Mutating a nanobody against a bacterial DUF4160 protein

The target is a bacterial DUF4160 domain-containing protein, and the sequence used may be just one domain of it. The site combines a helical face, where aliphatic side chains lie among lysines, with a neighbouring strand and a proline-containing loop.

Target sequence: MPTVHREDGFNVIIYPNDHLPSHVHVIKGGGQVIIKLGSETEPPSLSQVYGDISNKEVVKALKIVATHQLKLITAWRTIHG

Starting nanobody, 122 residues: EVQLVESGGGVVQPGGSLRLSCAASGFTISRNFLYWYRQAAGIERELIASIFNKDDSIYVDSVKGRFTISRDNSENTMYLQMNSLRAEDTGLYYCAASIRLPGNENRYYTYWGQGTLVTVSS

All structures and binding effects described here were inferred by computation, not observed. Numbering runs sequentially along each chain and follows no antibody scheme.

At the start, the binder's CDR1 and CDR2 lay against the helix, its CDR3 paired with the strand, and its framework residues Tyr37, Arg45 and Trp112 met target Pro43. Every mutation was made in the binder, and each design was built on and compared with the best so far, called the baseline.

Predicted affinity with asparagine in place of Tyr59 and tyrosine in place of Ser98 turned out far lower. Tyr59 in CDR2 had made a backbone hydrogen bond to target Lys63, and Ser98 in CDR3 had rested against target Leu46. A ring may not fit where serine sat, but there was no reliable pose to check this against.

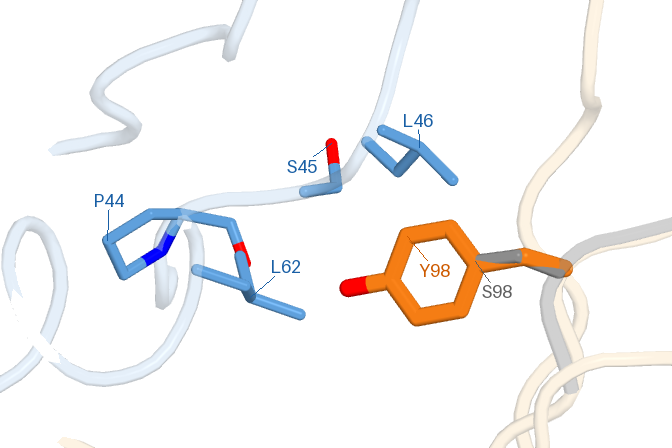
Tyrosine in place of Ser98, overlaid on the earlier pose near target Pro44, Ser45, Leu46 and Leu62, with the old side chain gray, the new one orange and target residues blue. These views use one predicted model apiece and draw its polar contacts as dashes; only those that persist from model to model count as bonds in the text.

With histidine in place of Phe33 and glutamine in place of Arg107, predicted binding fell. Phe33 in CDR1 had covered target Leu46, Asn55, Val58 and Val59, while Arg107 in CDR3 lay against target Gln48. The new contacts were uncertain, though polar histidine plausibly suited that largely hydrophobic patch less well.

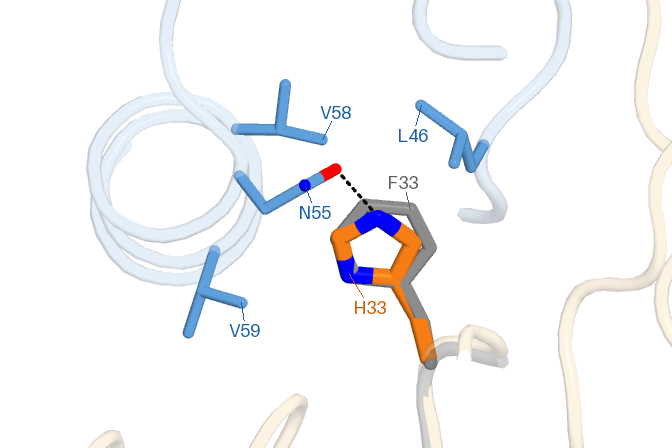
Histidine in place of Phe33, with target Leu46, Asn55, Val58 and Val59.

For arginine in place of Phe52 and isoleucine in place of Ser98, the model gave severely impaired binding. Phe52 in CDR2 had touched target Asn55, and Ser98 target Leu46. The variant could not be placed reliably. Positive charge near the helix's lysines and a branched side chain at 98 were both possible causes.

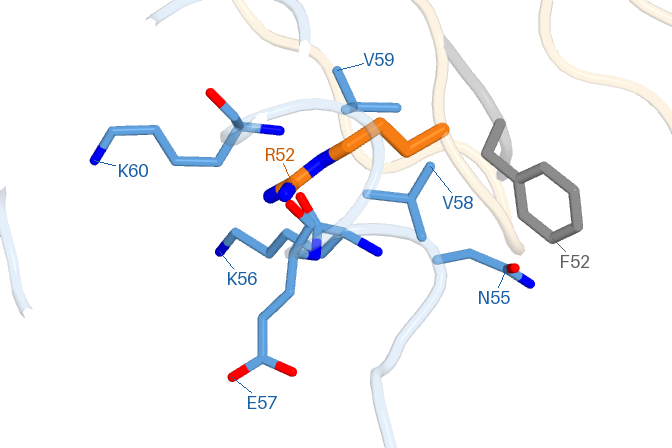
Arginine in place of Phe52, overlaid on the earlier pose beside target Asn55 through Lys60.

Given methionine in place of Ile58 and glycine in place of Ser98, the nanobody was expected to bind much less strongly. Ile58 in CDR2 had nestled among target Val59, Lys60 and Lys63. Methionine is more flexible, and glycine leaves no side chain to meet target Leu46, so both may have loosened the fit. No dependable pose emerged.

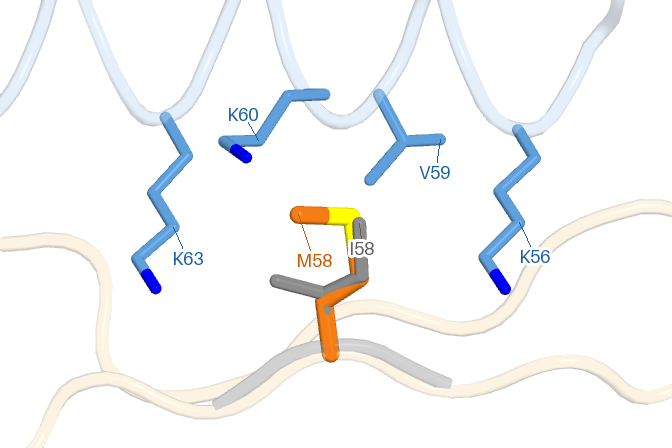
Methionine in place of Ile58, overlaid on the earlier pose with target Lys56, Val59, Lys60 and Lys63.

Computed affinity with aspartate in place of Ile58 and leucine in place of Ser98 came out far lower, with no trustworthy structure. An acid might seem suited to the target's lysines, but Ile58 had probably been using their hydrocarbon stems, along with target Val59, as a greasy surface. The leucine could equally have been responsible.

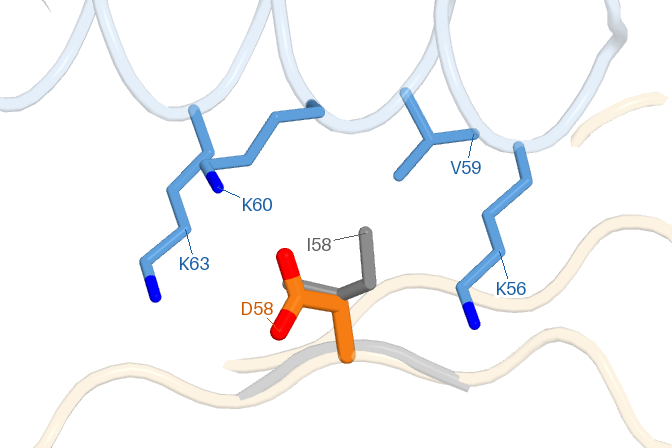
Aspartate in place of Ile58, overlaid on the earlier pose with target Lys56, Val59, Lys60 and Lys63.

With leucine in place of Asn106 and glycine in place of Tyr108, modelled binding fell sharply. These CDR3 residues had made backbone hydrogen bonds to target Val49 and Ser47, respectively. Glycine removed the ring that had covered target Leu46 and Val49, and may have made the paired strand floppier, although the new arrangement was unresolved.

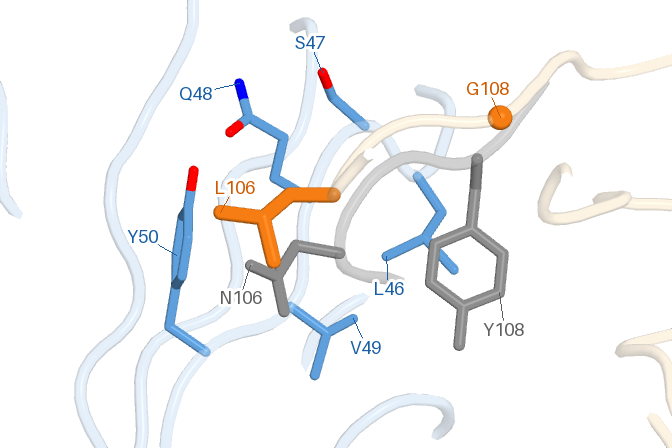
Glycine in place of Tyr108 and leucine in place of Asn106, overlaid on the earlier pose along target Leu46 through Tyr50.

The prediction for leucine in place of Tyr35 and tryptophan in place of Ser50 was impaired binding. In CDR1, leucine hardly reached target Leu62, against which Tyr35 had packed. In CDR2, Ser50 had only grazed target Val59, whereas tryptophan leaned on target Lys63. Binder Leu47 and Tyr59 lost their contacts with that lysine, suggesting that the large ring displaced them, and extra CDR3 packing along the strand apparently did not compensate.

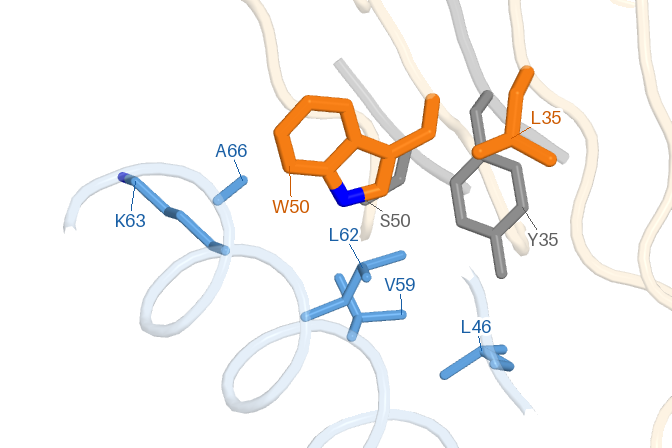
Tryptophan in place of Ser50 and leucine in place of Tyr35, with target Val59, Leu62 and Lys63.

Carrying phenylalanine in place of Tyr108 and lysine in place of Tyr109, the nanobody was predicted to bind more strongly. Phe108 kept the packing on target Leu46 and Val49 and the backbone bond to Ser47, and now packed against that serine too. Binder Leu47 also gained target Leu62. Neither residue at 109 made a lasting contact, so a less polar ring at 108 was a tempting explanation, though it was not tested alone. Both mutations entered the baseline.

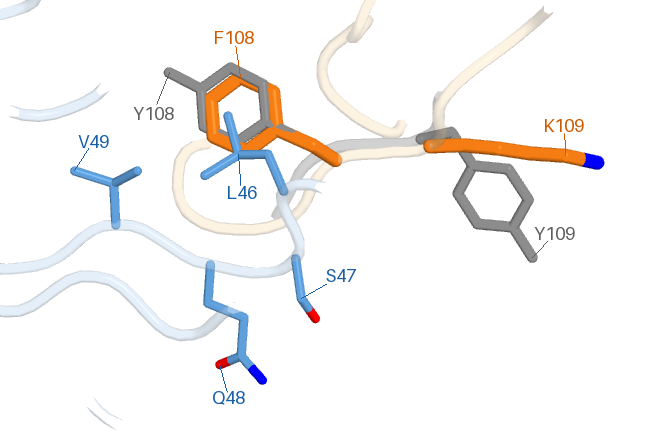
Phenylalanine in place of Tyr108 and lysine in place of Tyr109, with target Leu46 through Val49.

Predicted affinity with leucine in place of Asn106 and phenylalanine in place of Thr110 turned out far lower. Asn106 had bonded to target Val49 and lain against Tyr50, while Thr110 in CDR3 had just brushed target Ser45 and Leu46. A bulky ring might have crowded the strand, but without a credible pose the cause stayed open.

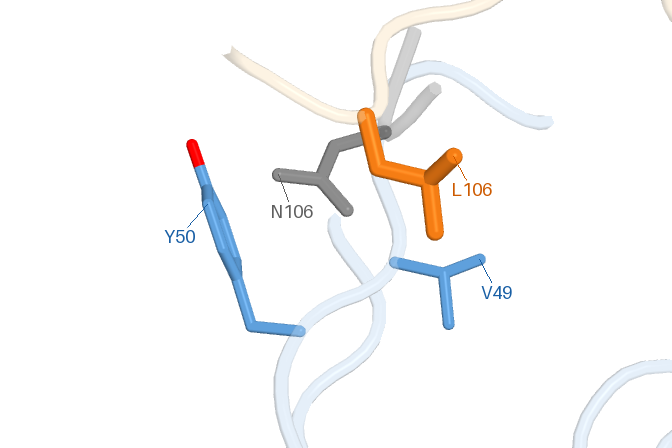
Leucine in place of Asn106, with target Val49 and Tyr50.

With glutamate in place of Tyr59 and lysine in place of Asn106, computed binding dropped. Lys106 preserved the backbone bond to target Val49 and the packing on Tyr50. Glu59 lost the backbone bond to target Lys63, which formed a salt bridge with binder Asp61 instead. That exchange may have been unfavourable, since exposed salt bridges often contribute little.

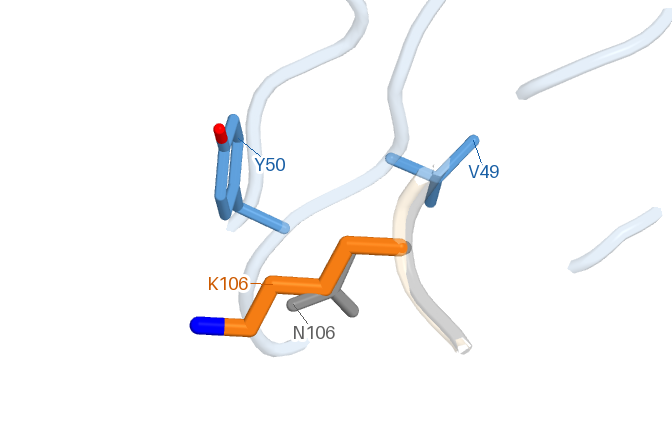
Lysine in place of Asn106, with target Val49 and Tyr50.

For aspartate in place of Tyr35 and threonine in place of Ile58, the model returned greatly impaired binding and no settled pose. The original residues had covered target Leu62, Val59, Lys60 and Lys63 between them. Both replacements were smaller and more polar, which probably stripped hydrophobic contact from the helix.

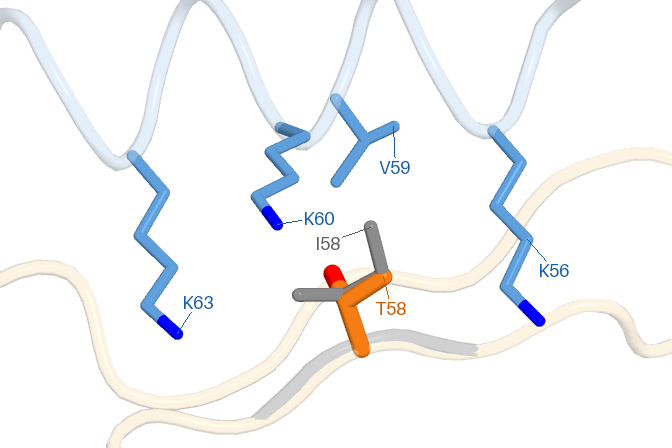
Threonine in place of Ile58, overlaid on the earlier pose with target Lys56, Val59, Lys60 and Lys63.

A design with glutamate in place of Phe33 and phenylalanine in place of Ile58 was expected to bind much less strongly. Its contacts could not be assigned. Burying a carboxylate against target Leu46, Val58 and Val59 would be costly, and a flat ring at 58 need not fit where isoleucine did.

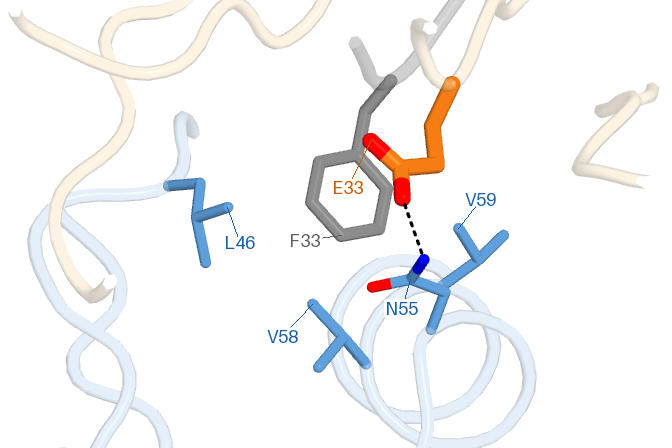
Glutamate in place of Phe33, with target Leu46, Asn55, Val58 and Val59.

Modelled affinity with arginine in place of Phe33 and tyrosine in place of Arg107 came out far lower, and the pose was uncertain. Designs with either charge at 33 had now fared badly, consistent with the hydrophobic patch facing it. Disturbing the contact between Arg107 and target Gln48 may also have mattered.

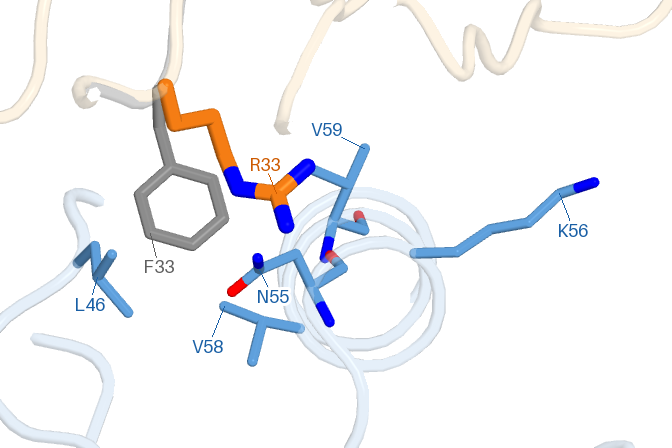
Arginine in place of Phe33, overlaid on the earlier pose with target Leu46, Asn55, Val58 and Val59.

With phenylalanine in place of Asn106 and leucine in place of Arg107, predicted binding declined. The backbone bond to target Val49 survived, as did the packing on target Tyr50 and Gln48. The contacts therefore did not explain the loss, although they showed that greasier side chains found no new partners here.

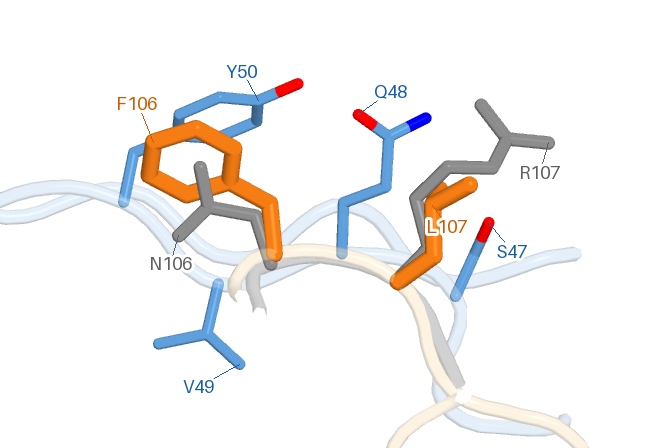
Phenylalanine in place of Asn106 and leucine in place of Arg107, with target Ser47 through Tyr50.

The computed result for tyrosine in place of Phe33 and asparagine in place of Thr110 was improved binding. Tyr33 retained the ring's packing and added a hydrogen bond to target Asn55. Asn110 settled against target Ser45 and hydrogen bonded to the backbone of Leu46, where threonine had scarcely made contact. Either new bond could have helped, and both mutations were carried forward.

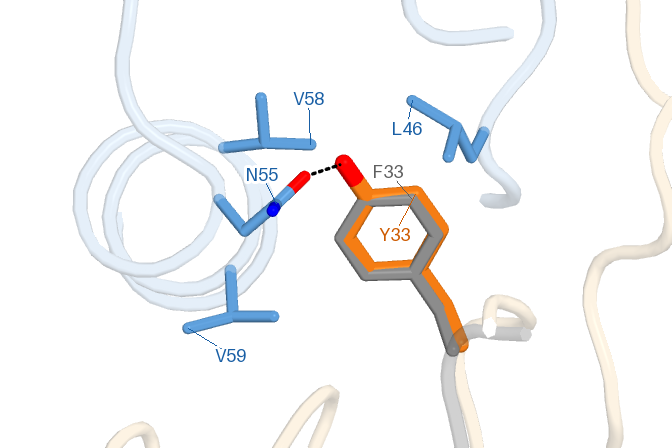
Tyrosine in place of Phe33, with target Leu46, Asn55, Val58 and Val59.

Given isoleucine in place of Tyr33 and arginine in place of Asn106, the nanobody was predicted to bind more strongly. Ile33 still touched target Asn55 and Val59 but gave up Leu46, Val58 and the hydrogen bond. Arg106 kept the same contacts as asparagine. Nearby, binder Phe52 gained target Lys56 and Val59, and binder Asn53 hydrogen bonded to target Asn55, while binder Leu47 and Ser50 lost some helix contacts. The smaller residue at 33 may have let part of CDR2 move closer, but neither mutation could be credited alone. This design became the baseline.

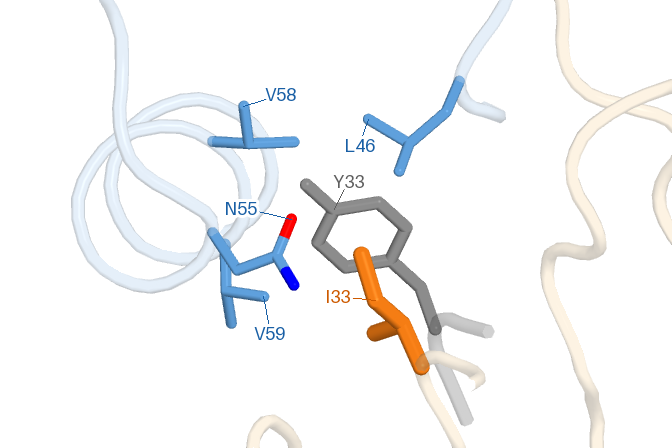
Isoleucine in place of Tyr33, with target Leu46, Asn55, Val58 and Val59.

Computed affinity with glutamate in place of Tyr59 and isoleucine in place of Ser98 turned out far lower, with no reliable placement. Tyr59 had held its backbone bond to target Lys63, but Ser98 by now only skimmed target Leu46. Since both larger residues and glycine had fared badly at 98, serine may have supported the shape of CDR3, although it was never mutated alone.

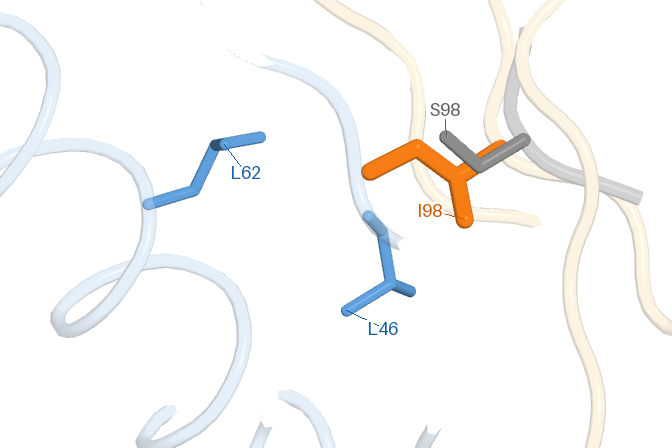
Isoleucine in place of Ser98, with target Leu46 and Leu62.

With leucine in place of Asn53 and asparagine in place of Ile58, modelled binding fell steeply. Leu53 lost the hydrogen bond to target Asn55, and Asn58 hardly reached target Val59, where isoleucine had packed on both Val59 and Lys60. The binder shifted, and its Ile33 and Phe52 lost helix contacts too. Reversing the polarity at these positions seemed to unseat CDR2.

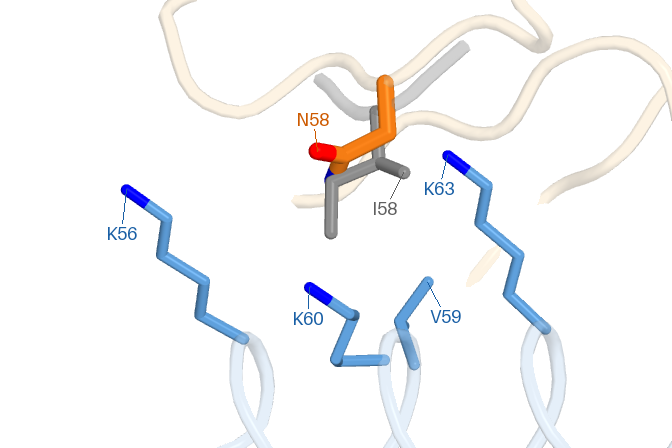
Asparagine in place of Ile58, with target Lys56, Val59, Lys60 and Lys63.

For phenylalanine in place of Tyr35 and serine in place of Phe52, the model gave severely impaired binding. Phe35 still packed against target Leu62, whereas Ser52 kept target Asn55 but lost Lys56 and Val59. Binder Ser50, Asp56 and Ile58 gained helix contacts without rescuing the design. The missing ring at 52 was the more visible loss, though the hydroxyl at 35 may also have counted.

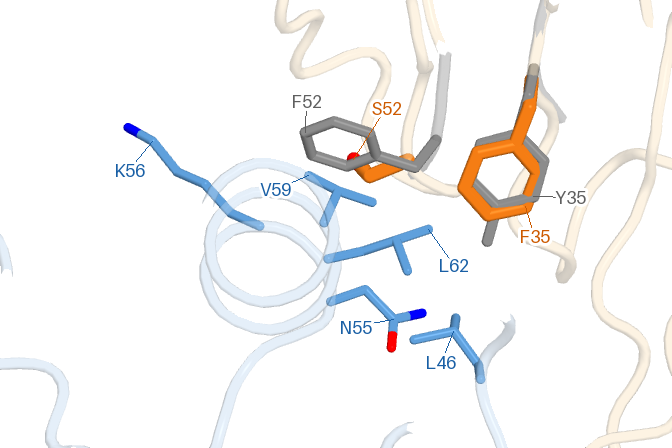
Serine in place of Phe52 and phenylalanine in place of Tyr35, with target Asn55, Lys56, Val59 and Leu62.

The best design overall differed from the start by Ile33, Arg106, Phe108, Lys109 and Asn110. It was predicted to bind far better than the starting nanobody, and its interface was modelled with confidence.

Final sequence: EVQLVESGGGVVQPGGSLRLSCAASGFTISRNILYWYRQAAGIERELIASIFNKDDSIYVDSVKGRFTISRDNSENTMYLQMNSLRAEDTGLYYCAASIRLPGNERRFKNYWGQGTLVTVSS

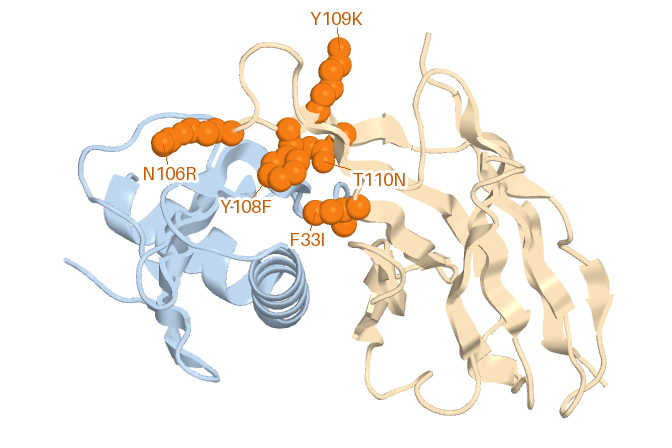
The whole final complex, with the target pale blue, the binder pale orange and side chains that differ from the start as orange spheres.

On the target's helix, the predictions favoured hydrophobic packing with hydrogen bonds alongside it. Binder Ile33, Phe52 and Ile58 gathered around target Val59, and binder Tyr35 covered target Leu62. Binder Asn53 and Arg100 hydrogen bonded to target Asn55, and the backbone of binder Tyr59 to target Lys63. Position 33 accepted phenylalanine, tyrosine or isoleucine, so it seemed to need a largely nonpolar side chain, with or without a ring.

Along the strand, they favoured backbone pairing from binder positions 106 and 108 to target Val49 and Ser47, with phenylalanine at 108 over target Leu46 and Val49, and asparagine at 110 reaching the target backbone. The best design laid long, polar arginines at 106 and 107 against target Tyr50 and Gln48. It also kept the framework contacts with target Pro43, which were never varied.

The predictions disfavoured designs with charge or histidine at 33, smaller side chains at 35, arginine or serine at 52, leucine or phenylalanine at 106, glycine at 108, or any of the tested replacements for Ile58, Tyr59 and Ser98. Because the mutations came in pairs, these are best treated as warnings about each position, to be checked one mutation at a time.